# Mutating an antibody Fv against dTTP/UTP pyrophosphatase

The target is a dTTP/UTP pyrophosphatase from the Terrabacteria group.

Target sequence (residues carry no prefix): MLILASSSPRRKELLAQIGCKFVCRPSSCEELTFRDEPNPQKLVMQNAILKAKASIDNHHKDEIILGSDTVVALDNKIYGKPKDDNDAFCMLKNLSGKTHQVCTGIALIKNGKIFSDVCTTDVTMKNLSDEEILNYIKTKEPQDKAGAYAIQGLASIFIEKINGCYFNVVGLPLNCLYNLCKKADVDL

Starting Fv (heavy chain H: and light chain L:, each numbered sequentially): VH: QVQLVQSGSELKKPGASVKVSCKASGYTFTKSIIHWVRQAPGQGLEWMGWIIAGTGATTYADDFKGRFVFSLDTSVSTAYLQISSLKAEDTAVYYCAREDLPRNRVDYWGQGTLVTVSS VL: DIVMTQSPLSLPVTPGEPASISCKSSQSIYSSVYDNDLLAWYLQKPGQSPQLLIYWASTRFSGVPDRFSGSGSGTDFTLKISRVEAEDVGVYYCKQSEALSAFGQGTKLEIK

This is the structural model for those sequences.
Amino acid sequence: MLILASSSPRRKELLAQIGCKFVCRPSSCEELTFRDEPNPQKLVMQNAILKAKASIDNHHKDEIILGSDTVVALDNKIYGKPKDDNDAFCMLKNLSGKTHQVCTGIALIKNGKIFSDVCTTDVTMKNLSDEEILNYIKTKEPQDKAGAYAIQGLASIFIEKINGCYFNVVGLPLNCLYNLCKKADVDL
Amino acid sequence: QVQLVQSGSELKKPGASVKVSCKASGYTFTKSIIHWVRQAPGQGLEWMGWIIAGTGATTYADDFKGRFVFSLDTSVSTAYLQISSLKAEDTAVYYCAREDLPRNRVDYWGQGTLVTVSS
Amino acid sequence: DIVMTQSPLSLPVTPGEPASISCKSSQSIYSSVYDNDLLAWYLQKPGQSPQLLIYWASTRFSGVPDRFSGSGSGTDFTLKISRVEAEDVGVYYCKQSEALSAFGQGTKLEIK
């Protein structure tokens, strides 16, 4: 039985999209931050492992636990979820007209062993006016999104191009997950 | 400076309970995992399991499922090991040890707590 | 479960001579997060709690003398002491650090 250690609706939808059977068992763990690990790829893998560990059920040792974590990185800064609307404005202003990276770590725990990997996608955002940013923030879409935007939602018109996995930007890199499952001898 | 200070030794009769404390200082307690390790007299180290200080999520080694319970009080940066229905074979030194999450490194240990169970 | 097997279990050594301790895991303990094997070595001196010597198979912990070195990969790991000193007496343990952990049985190092 596959356990998704996430409450993210986007990750649930992506797993369901490929016909995967799973149960959600999210955890409210205190995540590592840039202060703990400044490398965004290492940070997201470490948090993916922590979320997976927090969802282990000792009574069901045959479960396979999937953890995941996503950040936005630009110019040696890591952008998580905005604290409030002012923080969202600052994030979008900083990302405007630039190419940033979306990094997602994935972790599988099977029979007490950890398998992990990371996926990075380049995302190019158009120049945004302050009015465009403020109108987007009023939709509340930025509130629970790394980098204050969702590529599959209302901010889709702000994205000029991507180089890499689209599903990584949404929240779960499905090809990277498939390859990790092959390494772990896990059938999705 | 990272430090783990455990409660003092305990002398107990079979059937009683004991609660060992492990107070952490010098780092962010909730960004760590606390491991518990048993060492019976003259024996090697036995890994008992861990507790994630940020969530309270626990994992126990097979031999320690049941009478052994890990818990936390994050307001005082303290982890606890409770052993119920004590048996003579529970006589051991019990250690807590901190895992540094960024490095997956169990680096700092408490001084150990001797629990003696005798009639 | 990943089992850790140490050899020898007892190691008498003359001061100033080298010592070598083997640890084998029943499965690979490699981590892509750290690009290292999740293997640590501990020394427990008489009457003391264990202290970390080596983590990630070969990385010395802060303050550990450079006469201690770790090597190996996959399933086979070695701790070496280039010149044993009297203060090195104690029991040496390897430990794997996957989601479920385990110690080796220990190697008692004694001065003969």

All structures and outcomes below are model predictions, and none has been checked at the bench.

## 1. H:I52V

This mutant is predicted to bind far worse than the starting design, our first template. H:Ile52 in CDR-H2 rests against Leu50, Lys53 and Ala54 on a target helix. With valine, the model cannot place the antibody reliably, so there are no new contacts to compare. Valine is only one carbon shorter, which suggests that reaching this helix matters a great deal.

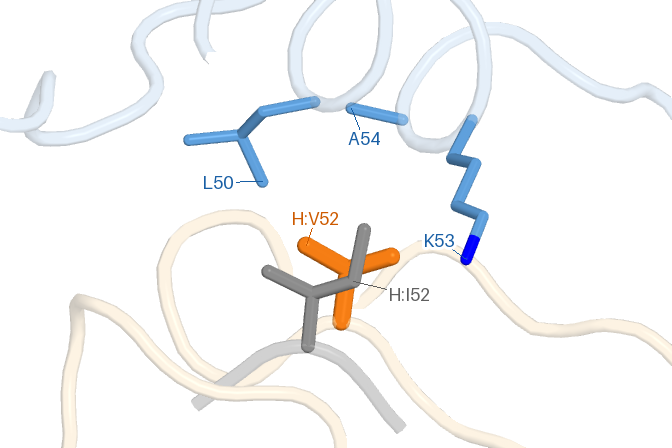
H:I52V beside Leu50, Lys53 and Ala54, with the old side chain in gray, the new one in orange and target residues in blue. The close-ups each come from a single predicted structure, whose polar contacts are dashed; only those that persist from model to model count as bonds in the text.

## 2. H:G54L

H:G54L ranks far lower than the template. H:Gly54, also in CDR-H2, has no consistent contact with the target, and the leucine version yields no trustworthy binding mode. Lost contacts cannot explain that. Leucine may be too bulky here, or the loop may need a backbone shape that only glycine adopts easily.

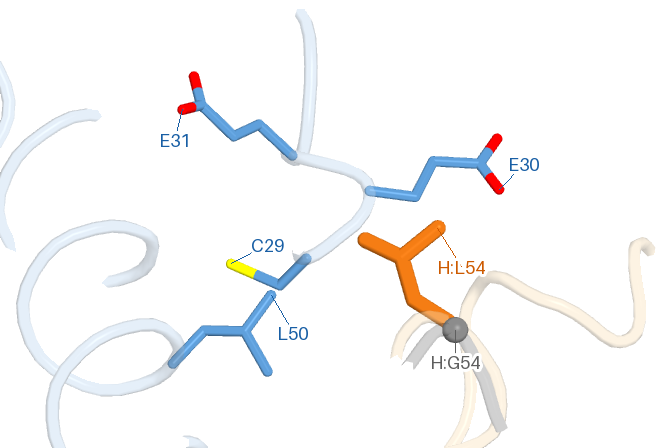
H:G54L laid onto the template's pose, near Cys29, Glu30, Glu31 and Leu50.

## 3. H:K31T

Predicted binding is much worse with threonine here. H:Lys31 in CDR-H1 lies along Glu30 and forms a salt bridge with Asp36, both in an acidic target loop. Short, neutral threonine offers neither the reach nor the charge, a likely reason why the mutant has no well-defined pose.

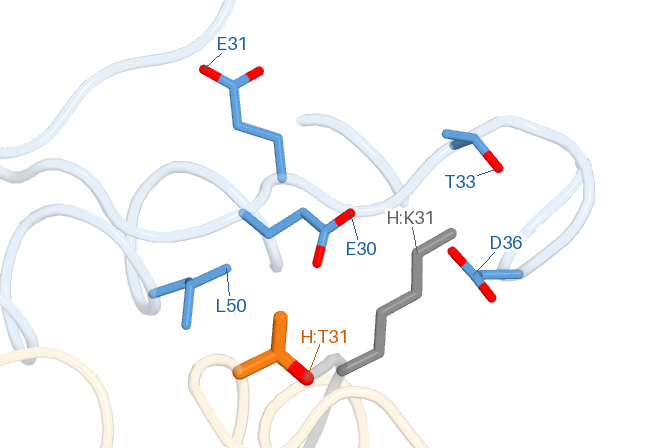
H:K31T with Glu30, Glu31, Thr33, Asp36 and Leu50.

## 4. H:A57V

The mutant ranks well below the template. H:Ala57 in CDR-H2 touches Ala54, and so does valine, so the contacts do not account for the drop. The branched side chain may fit awkwardly in this particular template, but that is a guess.

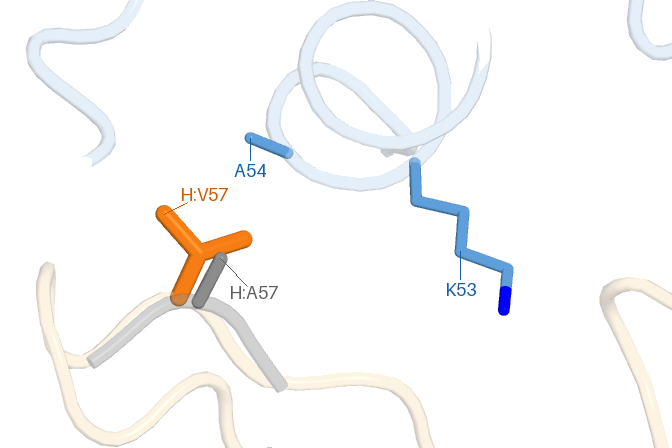
H:A57V next to Lys53 and Ala54.

## 5. H:A57I

Isoleucine at this position is also predicted to bind far worse. Where alanine meets Ala54, the larger residue leaves the model unsure how the proteins sit together. In its starting surroundings, this site seems to take extra bulk poorly. The template is unchanged.

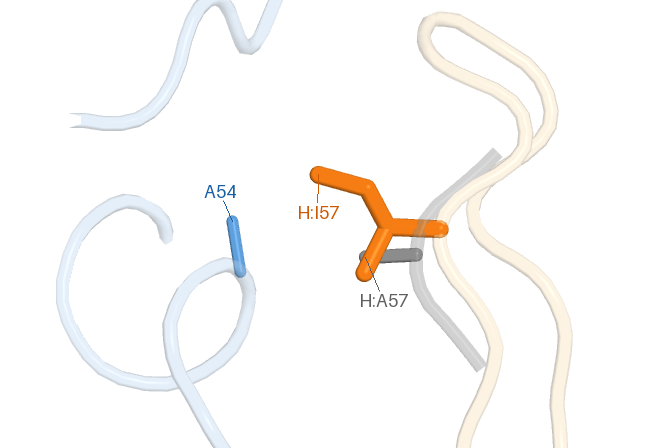
H:A57I facing Ala54.

## 6. H:T59E

H:T59E falls a long way in the ranking. H:Thr59 in CDR-H2 only grazes Ile56 and Asn58, and no dependable complex emerges with glutamate. Such faint contacts say little about the cause. Possibly a charged group is costly to bury beside the hydrophobic Ile56.

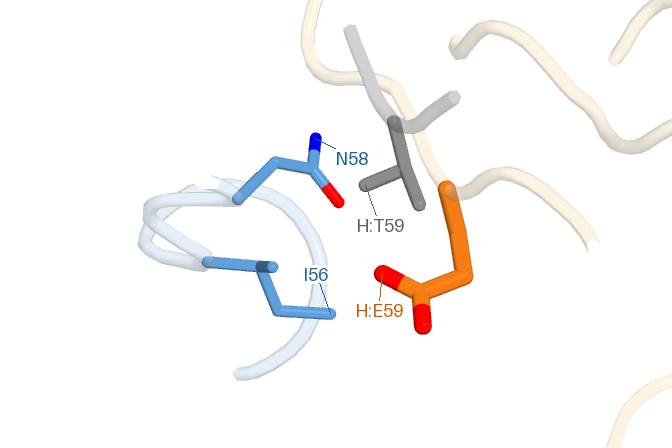
H:T59E near Ile56 and Asn58.

## 7. L:V33A

This mutant is predicted to bind better and becomes the template. L:Val33 in CDR-L1 leans on Met45 and Gln46 of the target helix. Alanine keeps the Met45 contact, and its backbone now hydrogen-bonds to Gln46. The smaller side chain probably lets the loop settle closer to the helix.

Other contacts change too. L:Tyr34 meets Gln46, H:Pro102 meets Asp36 and L:Ala99 meets Lys113. Meanwhile, H:Trp50 leaves Ile56, and Lys113 loses both its hydrogen bond to the L:Ser28 backbone and its contact with L:Glu98. The benefit may therefore lie in the overall fit as much as in the new bond.

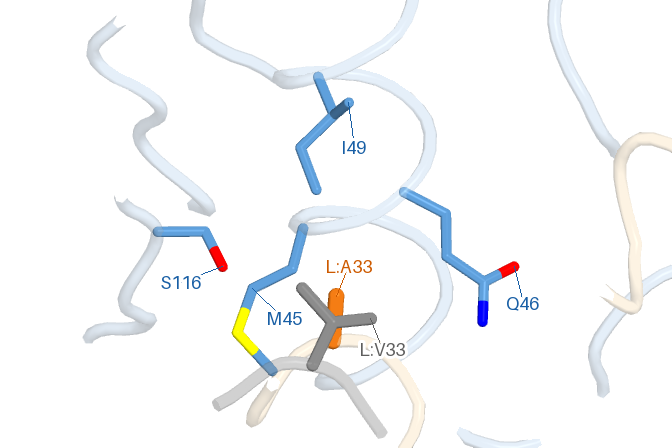
L:V33A with Met45, Gln46, Ile49 and Ser116.

## 8. H:K31V

Against the new template, H:K31V ranks far lower. Valine touches Leu32, but gives up the lysine's contact with Glu30 and its salt bridge to Asp36. The antibody shifts, and Asn58 loses its hydrogen bonds with H:Thr58 and its contact with H:Tyr60. New contacts from H:Pro102 to Gln46 and from L:Glu98 to Lys113 evidently do not compensate.

Both a polar and a hydrophobic replacement have now fared badly, suggesting that the long, positive side chain helps anchor the antibody to the acidic loop.

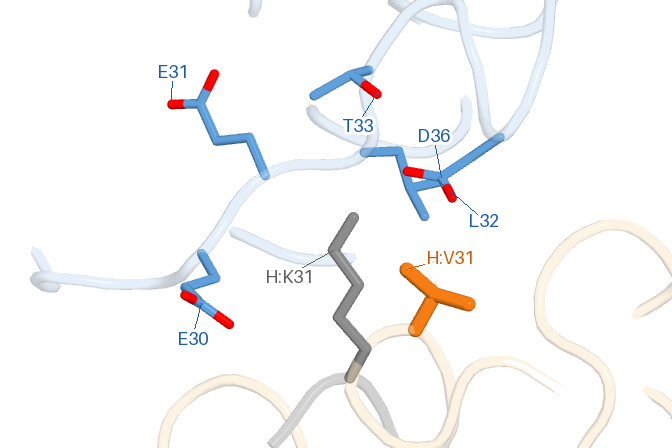
H:K31V with Glu30, Glu31, Leu32, Thr33 and Asp36.

## 9. L:A99L

Leucine here is predicted to bind better, and the mutation is carried forward. In the template, L:Ala99 in CDR-L3 touches only Lys113. Leucine instead reaches Lys53, Ile56, Ile109, Gly112 and Ile114, spanning the space between the helix and the neighboring strands. With its isoleucines and the carbon chain of a lysine, this is a natural home for an aliphatic residue, and filling it probably explains the gain.

H:Trp50 also regains Ile56. In exchange, H:Ile52 loses Leu50, and the backbone hydrogen bonds from H:Tyr60 to Asn58 and from L:Leu100 to Gly112 disappear.

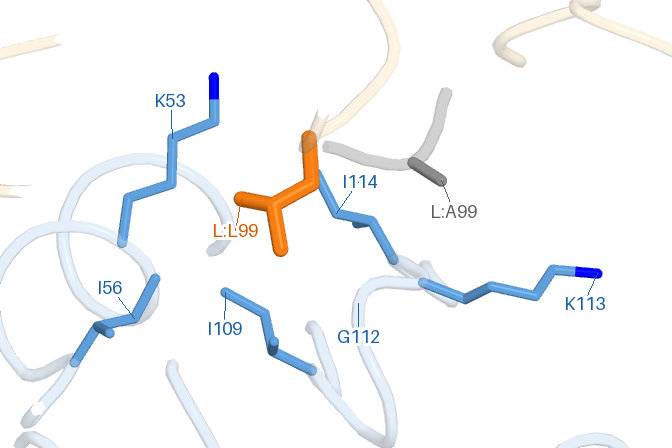
L:A99L among Lys53, Ile56, Ile109, Gly112, Lys113 and Ile114.

## 10. H:I52V

Made on the current template, H:I52V again ranks far lower. Isoleucine contacts Lys53 and Ala54, whereas valine holds no lasting contact with the target. H:Thr55 picks up Ala54, but apparently cannot stand in for it. Seeing the same result in two backgrounds supports the idea that valine is too short for this position.

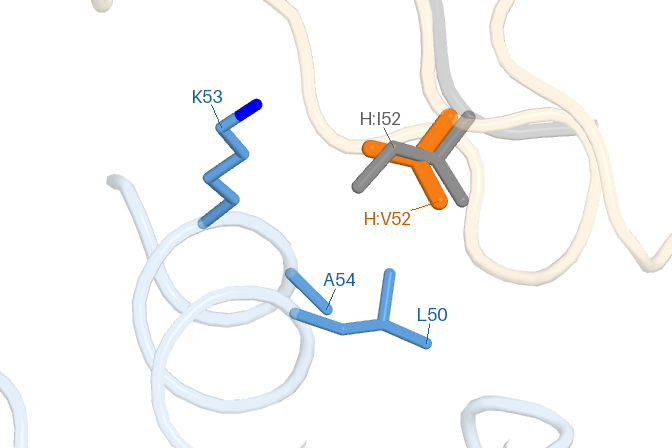
H:I52V opposite Leu50, Lys53 and Ala54.

## 11. H:T55Q/H:P102W/L:Y34I

The triple mutant is predicted to bind much worse, so none of it is kept. In CDR-H2, H:Gln55 retains the threonine's contact with Cys29, and adds both a contact with Ala54 and a hydrogen bond to its backbone. In CDR-H3, H:Trp102 touches Leu32 and Asp36, just as proline does. In CDR-L1, L:Ile34 hardly reaches Gln46, which tyrosine lies against, and L:Ala33 loses its backbone hydrogen bond to that residue.

The weaker hold on Gln46 is one candidate cause, and replacing a rigid proline with bulky tryptophan is another. Since the mutations come together, the blame cannot be assigned.

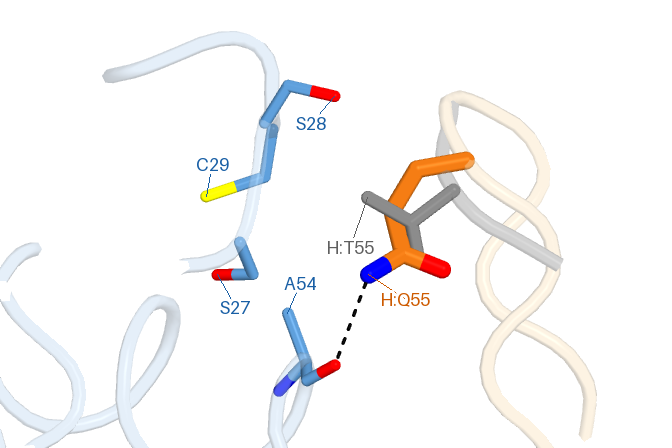
H:T55Q with Ser27, Ser28, Cys29 and Ala54.

## 12. H:I52L/H:A57V/L:S32P

This combination ranks higher and takes over as the template. H:Leu52 contacts Leu50 and Ala54, where isoleucine has Lys53 and Ala54. H:Val57 keeps Ala54 and extends to Ile56. In CDR-L1, L:Ser32 only brushes Met45 and Ser116, while proline sits properly against Met45 and may also stiffen the loop.

These new contacts all pair nonpolar side chains, a plausible basis for the gain, although no single mutation can be credited. Notice that H:A57V ranks far lower on the starting design, where it does not reach Ile56. Its effect may depend on the surrounding residues, or the other mutations may outweigh its cost.

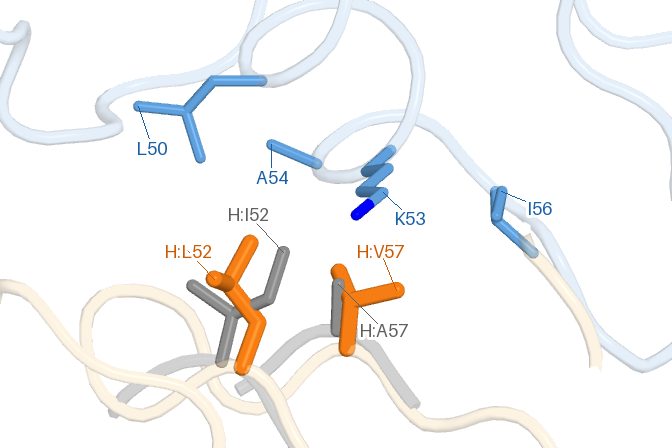
H:I52L and H:A57V with Leu50, Lys53, Ala54 and Ile56.

## 13. L:Y34L

L:Y34L is predicted to bind worse than the template. Leucine still touches Gln46, as tyrosine does, but nearby L:Pro32 loses Met45. The aromatic ring may help hold CDR-L1 against the helix in a way an aliphatic side chain does not. That would also fit the loosened loop contacts in mutant 11, which carries isoleucine here.

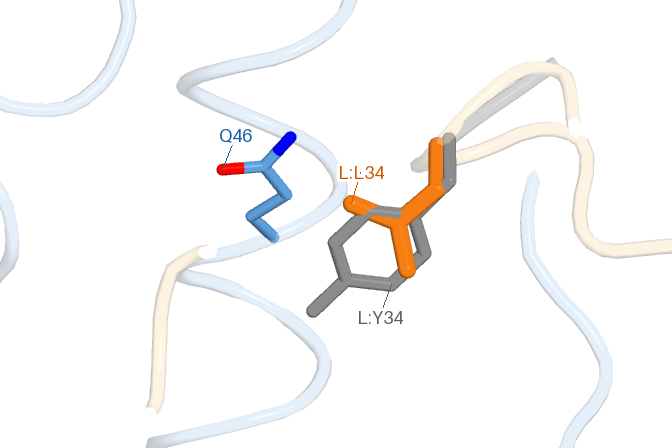
L:Y34L beside Gln46.

## 14. H:L52I

Going back to isoleucine leaves the ranking about the same, and the template keeps leucine. Both residues touch Ala54, with leucine also meeting Leu50 and isoleucine meeting Lys53. The site appears to accept either shape at this size. It follows that the gain in mutant 12 probably comes from H:A57V, L:S32P or the two together.

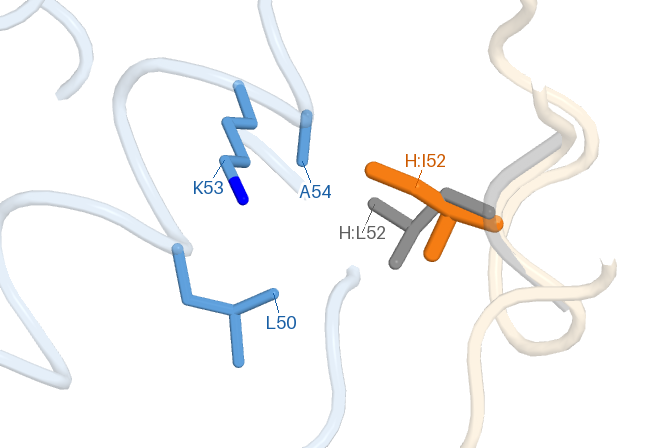
H:L52I with Leu50, Lys53 and Ala54.

## 15. L:L99M

Methionine is predicted to bind about as well as leucine, which stays. It preserves the contacts with Ile56, Ile109, Gly112 and Ile114 and drops the one with Lys53. Covering the hydrophobic patch seems to matter more than the exact side-chain shape, and the Lys53 contact looks dispensable at this position.

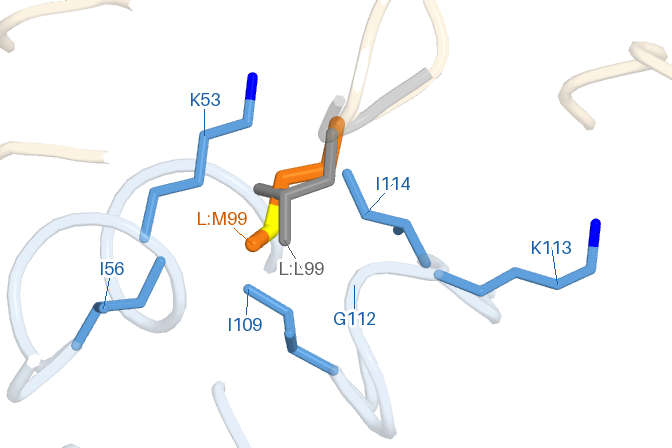
L:L99M among Lys53, Ile56, Ile109, Gly112, Lys113 and Ile114.

## 16. L:D35H

The histidine mutant ranks lower and is not kept. L:Asp35 in CDR-L1 makes only marginal contact with Lys42, while histidine lies against it. The closer contact does not help, perhaps because it costs a negative charge near the lysine. Opposite charges can attract even without a formed salt bridge.

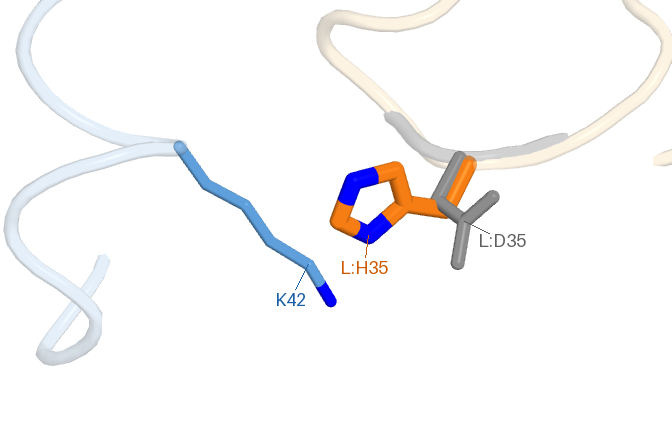
L:D35H next to Lys42.

## The best design

Mutant 12 is the best overall, carrying H:I52L/H:A57V/L:S32P/L:V33A/L:A99L relative to the start. It is predicted to bind far better than the starting Fv, and its interface is modelled with confidence.

Final sequence: VH: QVQLVQSGSELKKPGASVKVSCKASGYTFTKSIIHWVRQAPGQGLEWMGWILAGTGVTTYADDFKGRFVFSLDTSVSTAYLQISSLKAEDTAVYYCAREDLPRNRVDYWGQGTLVTVSS VL: DIVMTQSPLSLPVTPGEPASISCKSSQSIYSPAYDNDLLAWYLQKPGQSPQLLIYWASTRFSGVPDRFSGSGSGTDFTLKISRVEAEDVGVYYCKQSELLSAFGQGTKLEIK

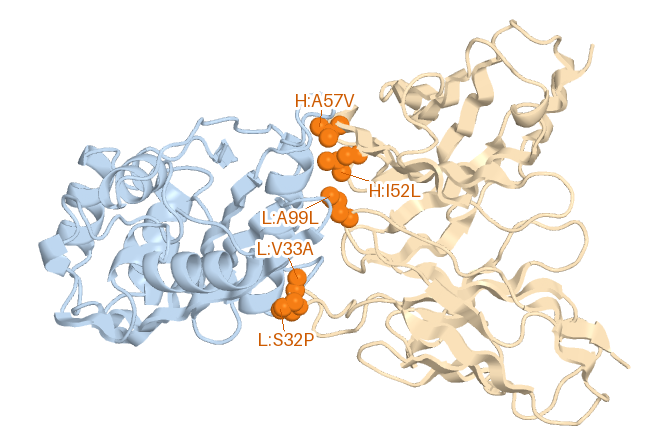
The final complex, with the target in pale blue, the antibody in pale orange and side chains that differ from the start as orange spheres.

## What this target wants from a binder

The predictions favor well-fitted nonpolar side chains along the target helix and the patch beside it. H:52 needs leucine or isoleucine against Ala54 and its neighbors. L:99 suits leucine or methionine, reaching Ile56, Ile109 and Ile114. H:Trp50 and H:Leu101 also cover the helix in the final model, though neither is tested by mutation.

At Met45 and Gln46, the favored arrangement is a small alanine at L:33, with its backbone bonded to Gln46, and tyrosine at L:34. L:Pro32 and H:Val57 belong to the best design, but their separate contributions are unresolved. Around the edges, the predictions favor complementary charge: lysine at H:31 for Glu30 and Asp36 and, more tentatively, aspartate at L:35 near Lys42.

The changes to avoid are valine at H:52, short neutral residues at H:31, leucine in place of H:Gly54, glutamate at H:59 and aliphatic replacements for L:Tyr34. Be cautious about enlarging H:57, since valine and isoleucine both rank far lower on the starting design, and valine ranks higher only in company with other mutations.